# Side-chain replacements in a minibinder against a Novosphingobium DUF3253 protein

The site on this DUF3253 domain-containing protein from Novosphingobium posed a problem of mixed chemistry. Its strands and adjoining loops placed aliphatic side chains and a tryptophan among arginines and acidic residues. A helical minibinder had to cover the nonpolar surface while accommodating the charged groups around it. All structures and outcomes here were predicted by computation, and none came from an experiment.

Target sequence (possibly one domain of the protein): MKVDQRGARSEIVVDAELVNWMLVRDIDPFDHAKVRVRLAGQILKDRLGRFADRSWIITSPVRSRRHLIAAGAVVRTHGSTYRLLRRSDREDLELD

Starting binder, 67 residues: SEERLKEIKEQLINLFSGVYGGDIYIKKIKEVATEEELKKLIKEMSSDEKAKTIKIQLKFILYVFFN

Predicted complex (target, then binder):
């Protein structure tokens, strides 16, 4: 069935959108050379009903950094998948 | 401003609603009267060992609203 085949061909369900988003980097406590990257921003259209629109959130770490994380991208975290809208004018946050 | 203070408090209260023992922090947040007092309280909480599980979220709130 065409719908099943397209869904099975790695179509990613978007759980919410993030606007005014930025990257948050911190050091992995189990691998000192490895940096964990999270998204932070204002959530919109949260399909799971967790947060009101425009709430500021920080996500779980991003699953893969092989792809460019930019406006328009769909990014998977360990918790949810986000469509990224306009990037924040703020600098990315780095935690150590 | 009073509106900004309310917005920041709402974010903090939502954050601590998901935290074990968070009621004590929520009470402190509700008692704050000014943004300067709230900033000081957030800095104190971000250094508190009992709040270590949400330290990154507290630092993020400081960054968004006070930087």
């Amino acid at each position: 069935m065409k719908v099943d085949q397209r869904g099975a061909r790695s179509e990613i369900v978007v759980d919410a959108e993030l606007v005014n988003w930025m990257l948050v980097r911190d050091i992995d406590p189990f691998d000192h050379a490895k940096v964990r990257v999270r998204l932070a921003g204002q959530i919109l259209k949260d399909r799971l009903g967790r947060f009101a629109d425009r709430s500021w959130i920080i996500t779980s770490p991003v699953r893969s950094r092989r792809h460019l994380i930019a406006a328009g991208a769909v990014v998977r975290t360990h918790g949810s998948t986000y469509r990224l809208l306009r990037r924040s004018d703020r600098e990315d946050l780095e935690l150590d | 401003s009073e509106e900004r203070l309310k917005e920041i408090k709402e974010q903090l209260i939502n954050l601590f609603s998901g935290v074990y023992g968070g009621d004590i922090y929520i009470k402190k947040i509700k008692e704050v009267a000014t943004e300067e007092e709230l900033k000081k309280l957030i800095k104190e909480m971000s250094s508190d060992e009992k709040a270590k599980t949400i330290k990154i979220q507290l630092k993020f709130i400081l960054y968004v609203f006070f930087n």

At the start, the interface ran along binder helix 4. Binder I56 and K59 lay against target L95, while binder F60, Y63, V64 and F65 covered a patch that included target M22, W56 and L93. Each variant was compared with the parent sequence, meaning the best design up to that point.

## 1. F60L

Replacing binder F60 with leucine improved predicted binding. The phenylalanine had contacted target M22, A40, W56, I58 and L93, and the leucine kept A40, W56 and I58. On helix 1, binder Q11 gained contact with target S55. A smaller nonpolar side chain may have let the binder settle more comfortably. F60L entered the parent sequence.

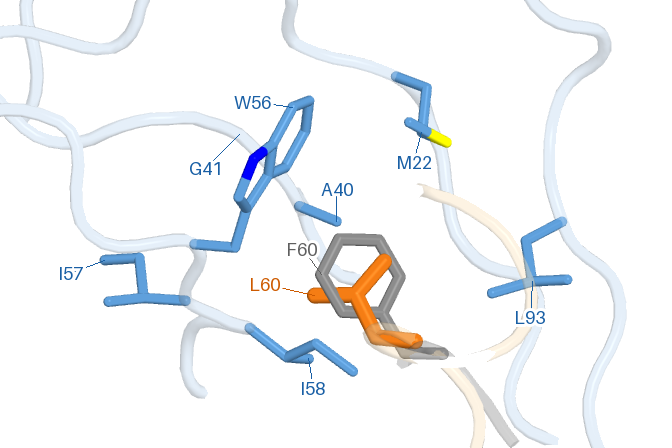
Binder F60L near target M22, A40, W56, I58 and L93, with the old side chain gray, the new one orange and target residues blue. Here and below, any dashes link polar atoms that lie close in one sampled model; the text goes by what most predictions agree on, which may be fewer bonds.

## 2. Y63F

The Y63F variant was a poorer predicted binder. The helix 4 ring still rested against target M22, R90 and L93, but the hydrogen bond to the backbone of target E91 went with the hydroxyl. Binder K59 also lost target L95. The tyrosine seemed to contribute a polar anchor as well as bulk, and it was retained.

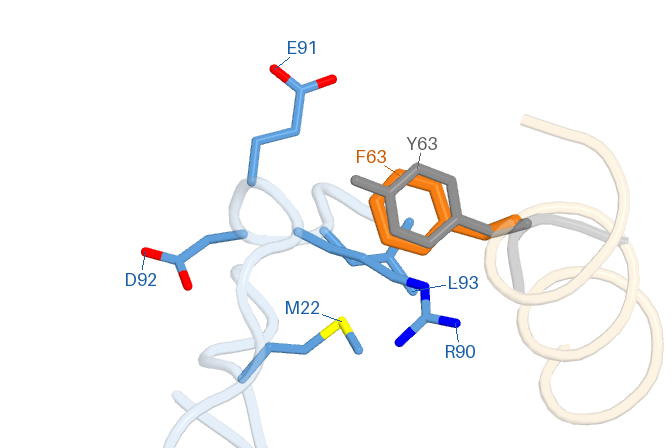
Binder Y63F with target M22, R90, E91 and L93.

## 3. I56F and Y63M

Together, I56F and Y63M were strongly disfavored by the calculation. In the parent sequence, binder I56 met target I58 and L95, and binder Y63 supplied its ring and hydrogen bond. The variant could not be placed reliably on the target. Crowding at 56 and loss of the tyrosine were both plausible causes, but could not be separated.

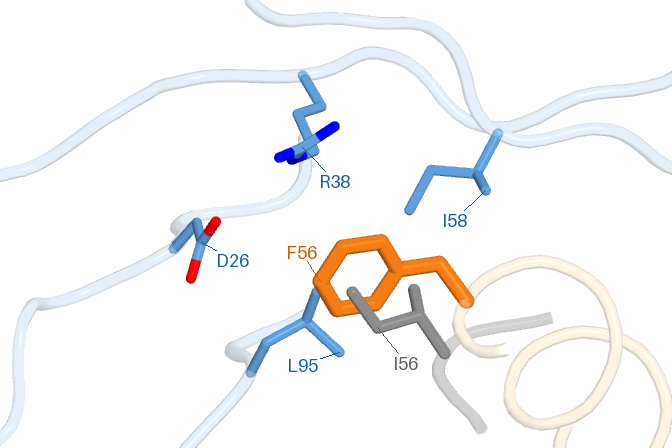
Binder I56F with target D26, R38, I58 and L95.

## 4. I61L

With I61L, on helix 4, predicted binding was essentially unchanged. Both isomers only grazed target W56, consistent with a peripheral position that tolerated a change in branching. Binder Q11 lost contact with target S55 at no evident cost. The parent sequence kept isoleucine.

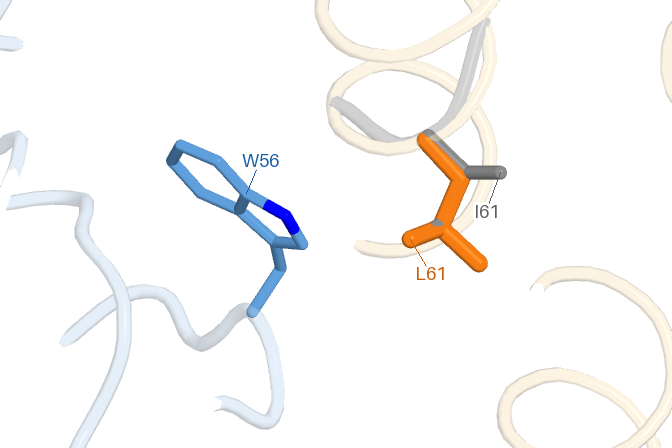
Binder I61L beside target W56.

## 5. Q57L

The modelled interaction got weaker with Q57L. On helix 4, the glutamine had touched target I58, and leucine added target I57. Binder K52 gained a salt bridge to target D26, and binder L60 reached target M22. However, binder Q11 lost its side-chain packing with target W56, and binder K59 left target L95. These losses may have outweighed the gains, and the replacement was dropped.

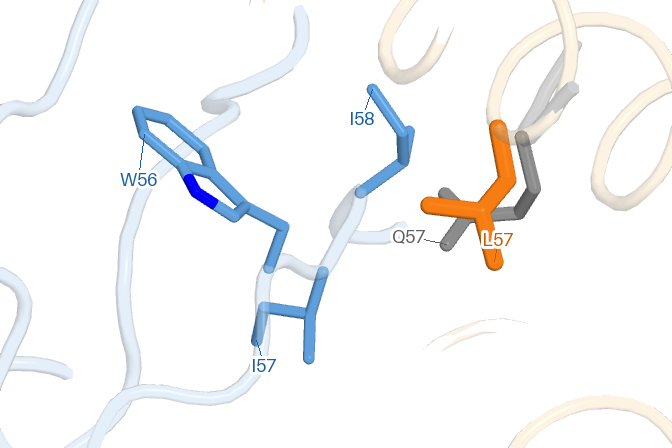
Binder Q57L with target W56, I57 and I58.

## 6. Q11M

Q11M reduced predicted binding. The binder's glutamine had lain against target S55 and W56 and hydrogen-bonded to the backbone of target R54 and W56. Methionine made no lasting contact. Without an amide, it probably had little to offer the strand's exposed backbone groups, and Q11 stayed.

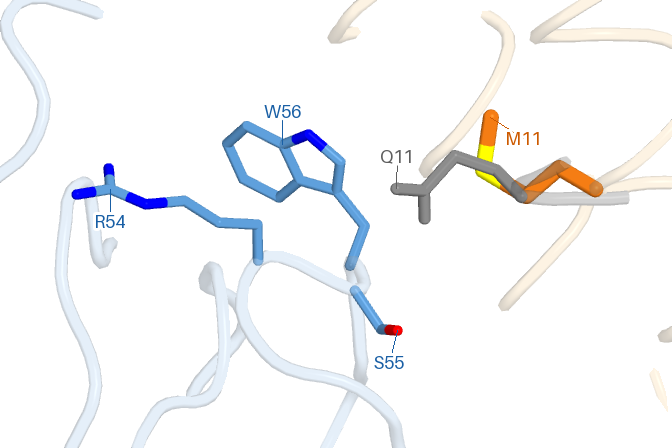
Binder Q11M with target R54, S55 and W56.

## 7. L60R

L60R gave a much poorer predicted binder. The leucine had nestled against target A40, W56 and I58, whereas arginine left no dependable model of the complex. Burying a long, charged side chain in this nonpolar patch would probably cost hydration with little in return. Leucine was kept.

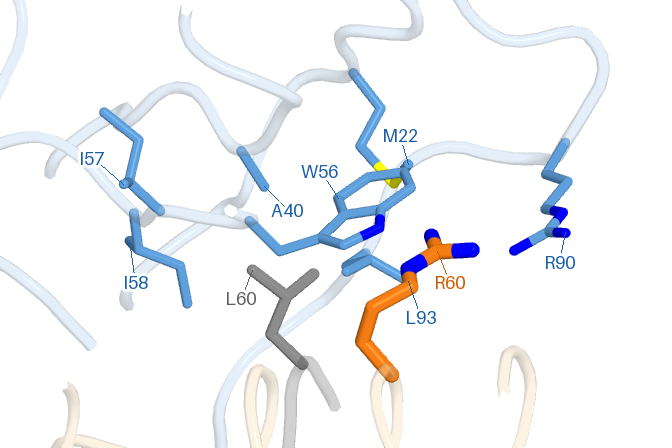
Binder L60R with target M22, A40, W56, I58 and L93.

## 8. F65V

The calculation disfavored F65V, near the end of helix 4. The binder's ring had leaned on target W56, but valine made no persistent target contact, and binder I56 lost target L95. Valine's short, β-branched side chain may have suited this helical position poorly. It was not carried forward.

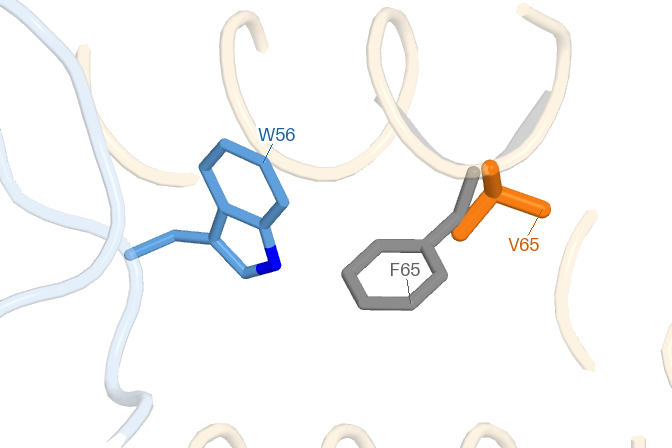
Binder F65V beside target W56.

## 9. Q57D

Predicted binding was reduced by Q57D. Where the binder's glutamine had lain against target I58, aspartate only brushed it. The shorter side chain presumably placed a charge beside nonpolar surface without a compensating partner. The parent sequence stood.

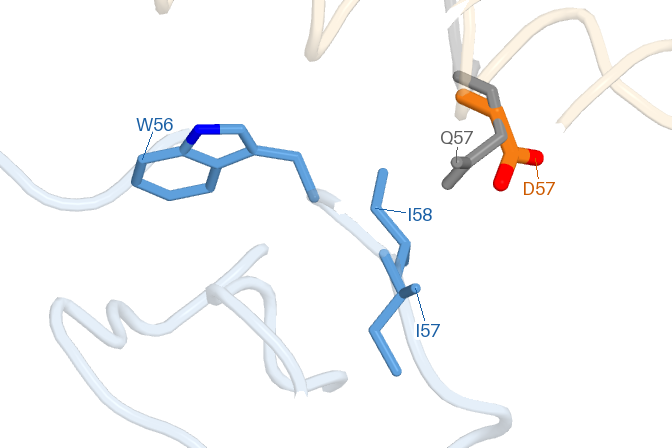
Binder Q57D with target W56, I57 and I58.

## 10. L60D and Y63K

When L60D and Y63K were combined, the modelled interaction got far weaker. Charges replaced both the leucine that met target A40, W56 and I58 and the tyrosine that met target M22, R90, E91 and L93. No trustworthy binding arrangement emerged. The loss of nonpolar cover was a likely cause, though neither replacement could be blamed individually, and both were discarded.

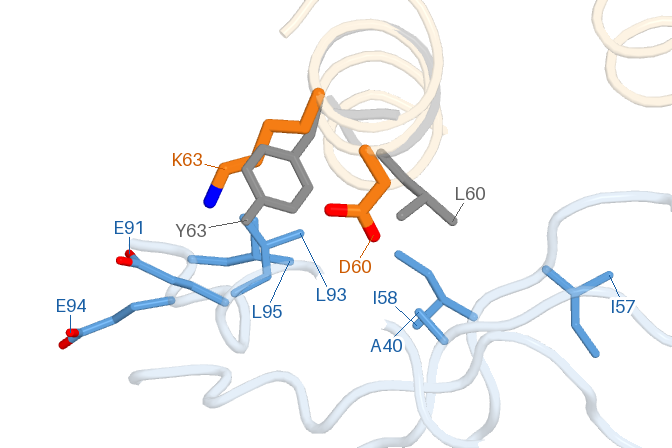
Binder L60D and Y63K, with the variant laid onto the earlier design's pose near target A40, I58, E91 and L93.

## 11. Q57Y

Q57Y left predicted binding about the same. The binder's tyrosine kept the contact with target I58, added target I57 and hydrogen-bonded to the backbone of target W56, while binder Q11 lost target S55. Tyrosine and glutamine both offer reach and a neutral polar group, which may explain why they fared better than leucine or aspartate. Glutamine remained in the parent sequence.

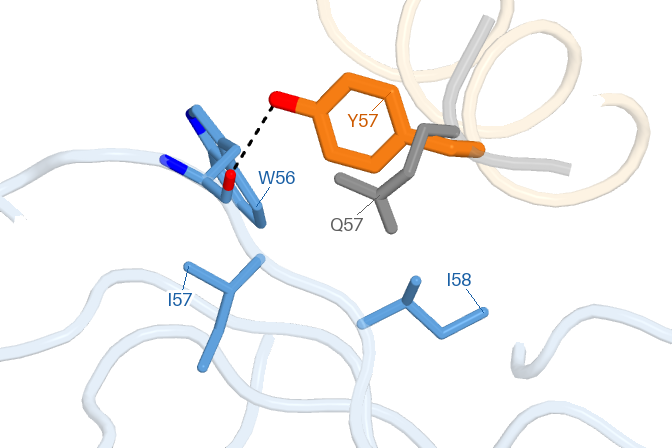
Binder Q57Y with target W56, I57 and I58.

## 12. L60H

The L60H variant was heavily disfavored by the calculation. The leucine's fit against target A40, W56 and I58 gave way to an uncertain placement of the whole binder. Since the larger phenylalanine had been accommodated here, histidine's polarity was a likelier problem than its size. L60 was again retained.

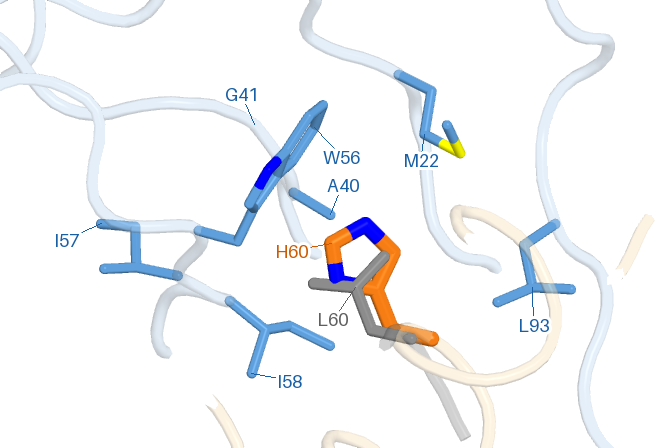
Binder L60H with target M22, A40, W56, I58 and L93.

## 13. F65L

F65L produced a better predicted binder. Like valine, leucine gave up the contact with target W56, so that loss alone could not explain either outcome. Binder E7 gained a salt bridge to target R54, and binder N67 met target R90, although binder R4 also approached that like-charged arginine. Binder I56 lost target L95, and the backbone of binder V64 lost its hydrogen bond to target R90.

Leucine suits helices better than valine does and may have allowed a useful shift in seating. F65L joined F60L in the parent sequence.

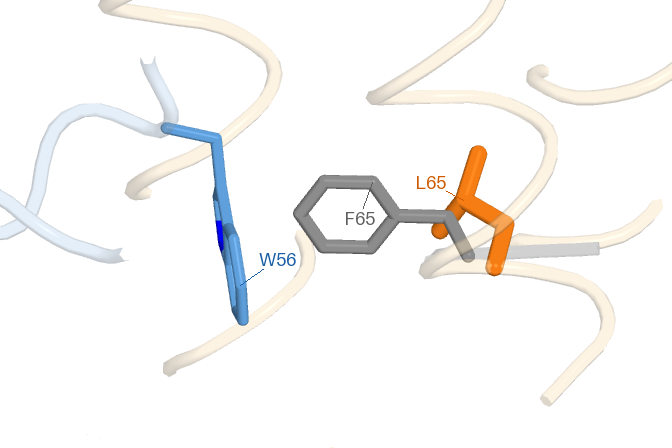
Binder F65L beside target W56.

## 14. Q11N

Q11N was disfavored by the calculation. The binder's asparagine preserved the contact with target S55 and the hydrogen bond to the backbone of target W56, but lost the glutamine's packing against that tryptophan. Shorter reach may have been a cost in this parent sequence, which kept Q11.

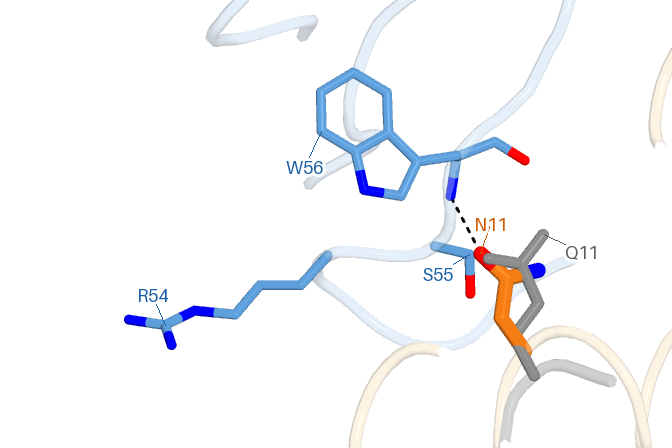
Binder Q11N with target R54, S55 and W56.

## 15. I61M

Predicted binding was sharply reduced with I61M. Methionine made fuller contact with target W56 than the binder's isoleucine had, and binder Q57 gained a hydrogen bond to that residue's backbone. These gains did not explain the outcome. The replacement was set aside.

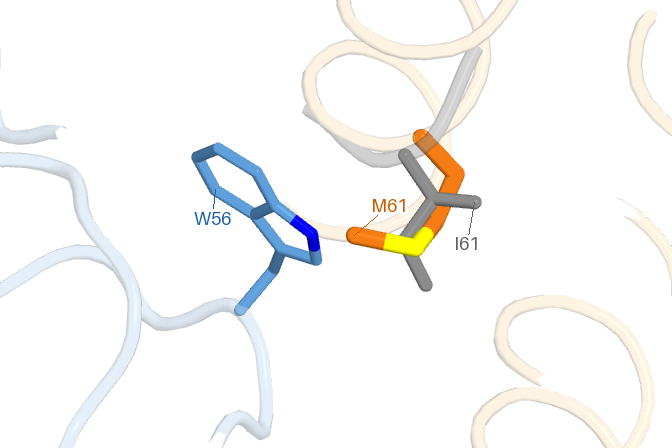
Binder I61M beside target W56.

## 16. E3Y and E7D

The helix 1 pair E3Y and E7D made the modelled interaction much weaker. Binder position 3 had no sustained target contact before or after. At binder position 7, aspartate lost the glutamate's salt bridge to target R54, although binder Q57 gained a hydrogen bond to the backbone of target W56. The shorter acid probably could not reach the arginine, but an effect of E3Y could not be excluded. Neither was kept.

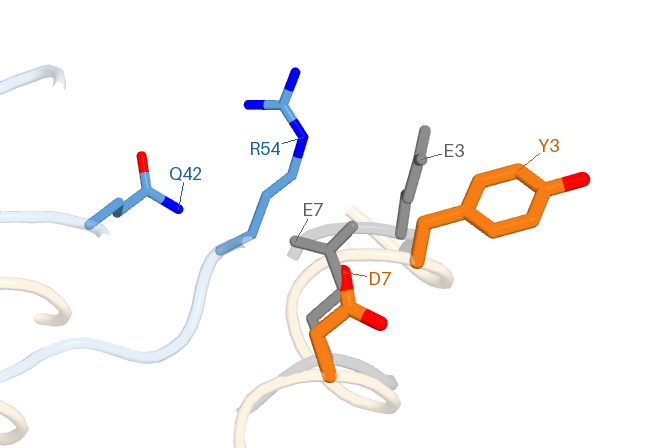
Binder E7D and E3Y with target Q42 and R54.

## 17. A33K and I56D

The variant carrying A33K and I56D was favored by the calculation. Binder position 33, in a loop, formed no stable target contact with either side chain. Binder I56 had touched only target I58 in this parent sequence. Aspartate instead formed salt bridges with target R36 and R38 and contacted target L95, while binder L60 gained target L93.

Pairing with the arginines plausibly outweighed repulsion from nearby target D26, though I56D was never tested alone. Both replacements entered the parent sequence.

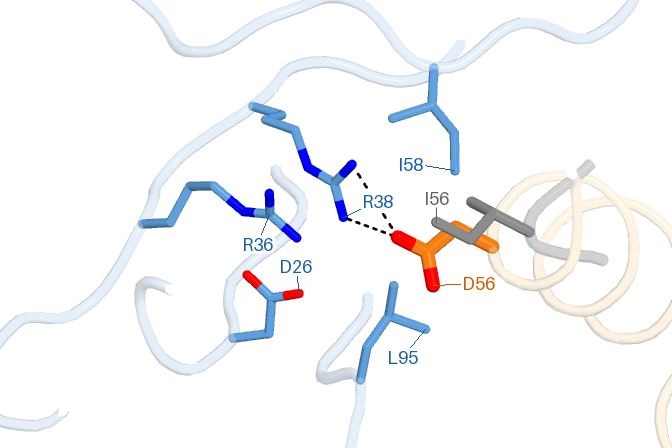
Binder I56D with target D26, R36, R38, I58 and L95.

## 18. Q11N

Made on the updated parent sequence, Q11N improved predicted binding. As in variant 14, the asparagine kept target S55 and the hydrogen bond to the backbone of target W56, while giving up packing against the tryptophan. This time, binder E7 also settled against target R54, and binder L60 reached target M22. The reversal suggested that the preferred amide length depended on how the binder sat once A33K and I56D were present. Q11N was carried forward.

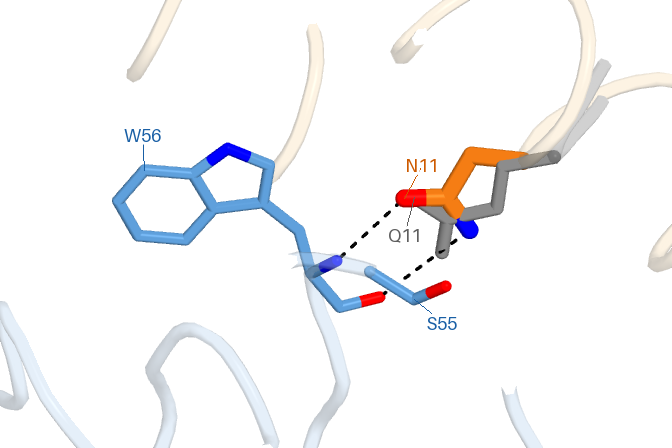
Binder Q11N with target S55 and W56.

## 19. L60R

In this background, L60R greatly reduced predicted binding. The binder's leucine had been surrounded by target M22, A40, W56, I57, I58 and L93. With arginine, the binder adopted a different pose, in which the new side chain only skimmed target E94 and D96. As in variant 7, the nonpolar patch appeared unable to accept the charge, and leucine stayed.

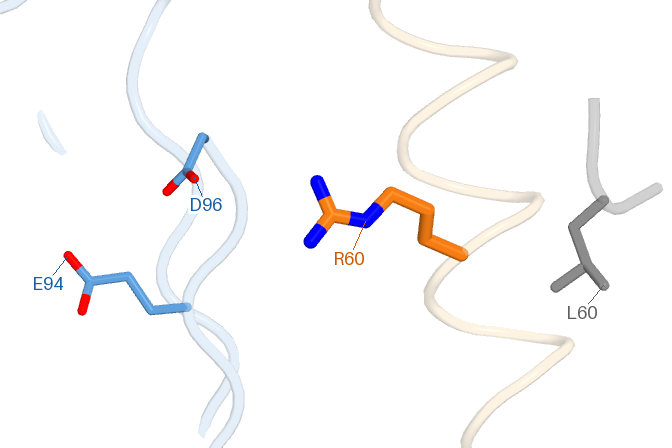
Binder L60R near target E94 and D96, with the old binder laid onto the new pose.

## The resulting design

Variant 18 was the best design overall, carrying Q11N, A33K, I56D, F60L and F65L. It was a far better predicted binder than the starting design, and its interface was modelled with confidence.

Final binder: SEERLKEIKENLINLFSGVYGGDIYIKKIKEVKTEEELKKLIKEMSSDEKAKTIKDQLKLILYVLFN

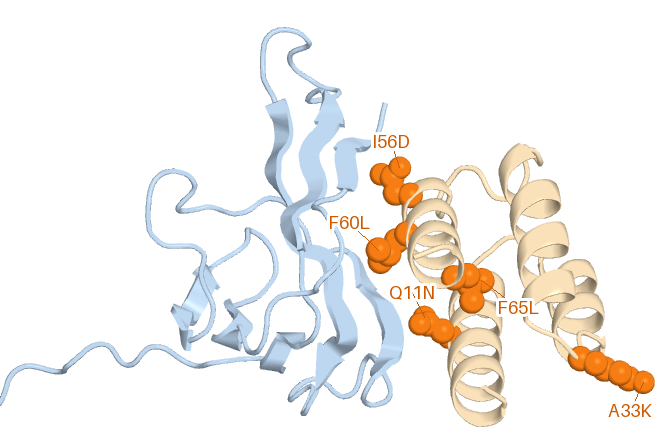
The whole final complex, with the target pale blue, the binder pale orange and side chains that differ from the start as orange spheres.

## What the target wants from a binder

The predictions favored a nonpolar center with polar partners around it. Binder position 60 called for a hydrophobic side chain, with leucine preferred, against target M22, A40, W56, I57, I58 and L93. Binder position 63 favored tyrosine, whose ring covered target M22, R90 and L93 and whose hydroxyl could bond to the backbone of target E91. Binder K59, V64 and N67 extended the contact across target L95, W56 and R90.

Around that center, the favored design placed aspartate at binder 56 toward target R36 and R38, and glutamate at binder 7 toward target R54, although both positions were varied only in paired replacements. Binder 11 favored an amide able to bond to the backbone of target W56, with its best length depending on the background. Glutamine or tyrosine suited binder 57, isoleucine or leucine suited 61, and leucine suited 65.

The calculations argued against arginine or histidine at binder 60, removal of the hydroxyl at 63, methionine at 11 or 61, leucine or aspartate at 57, and valine at 65. Added contacts alone were no assurance of better predicted binding.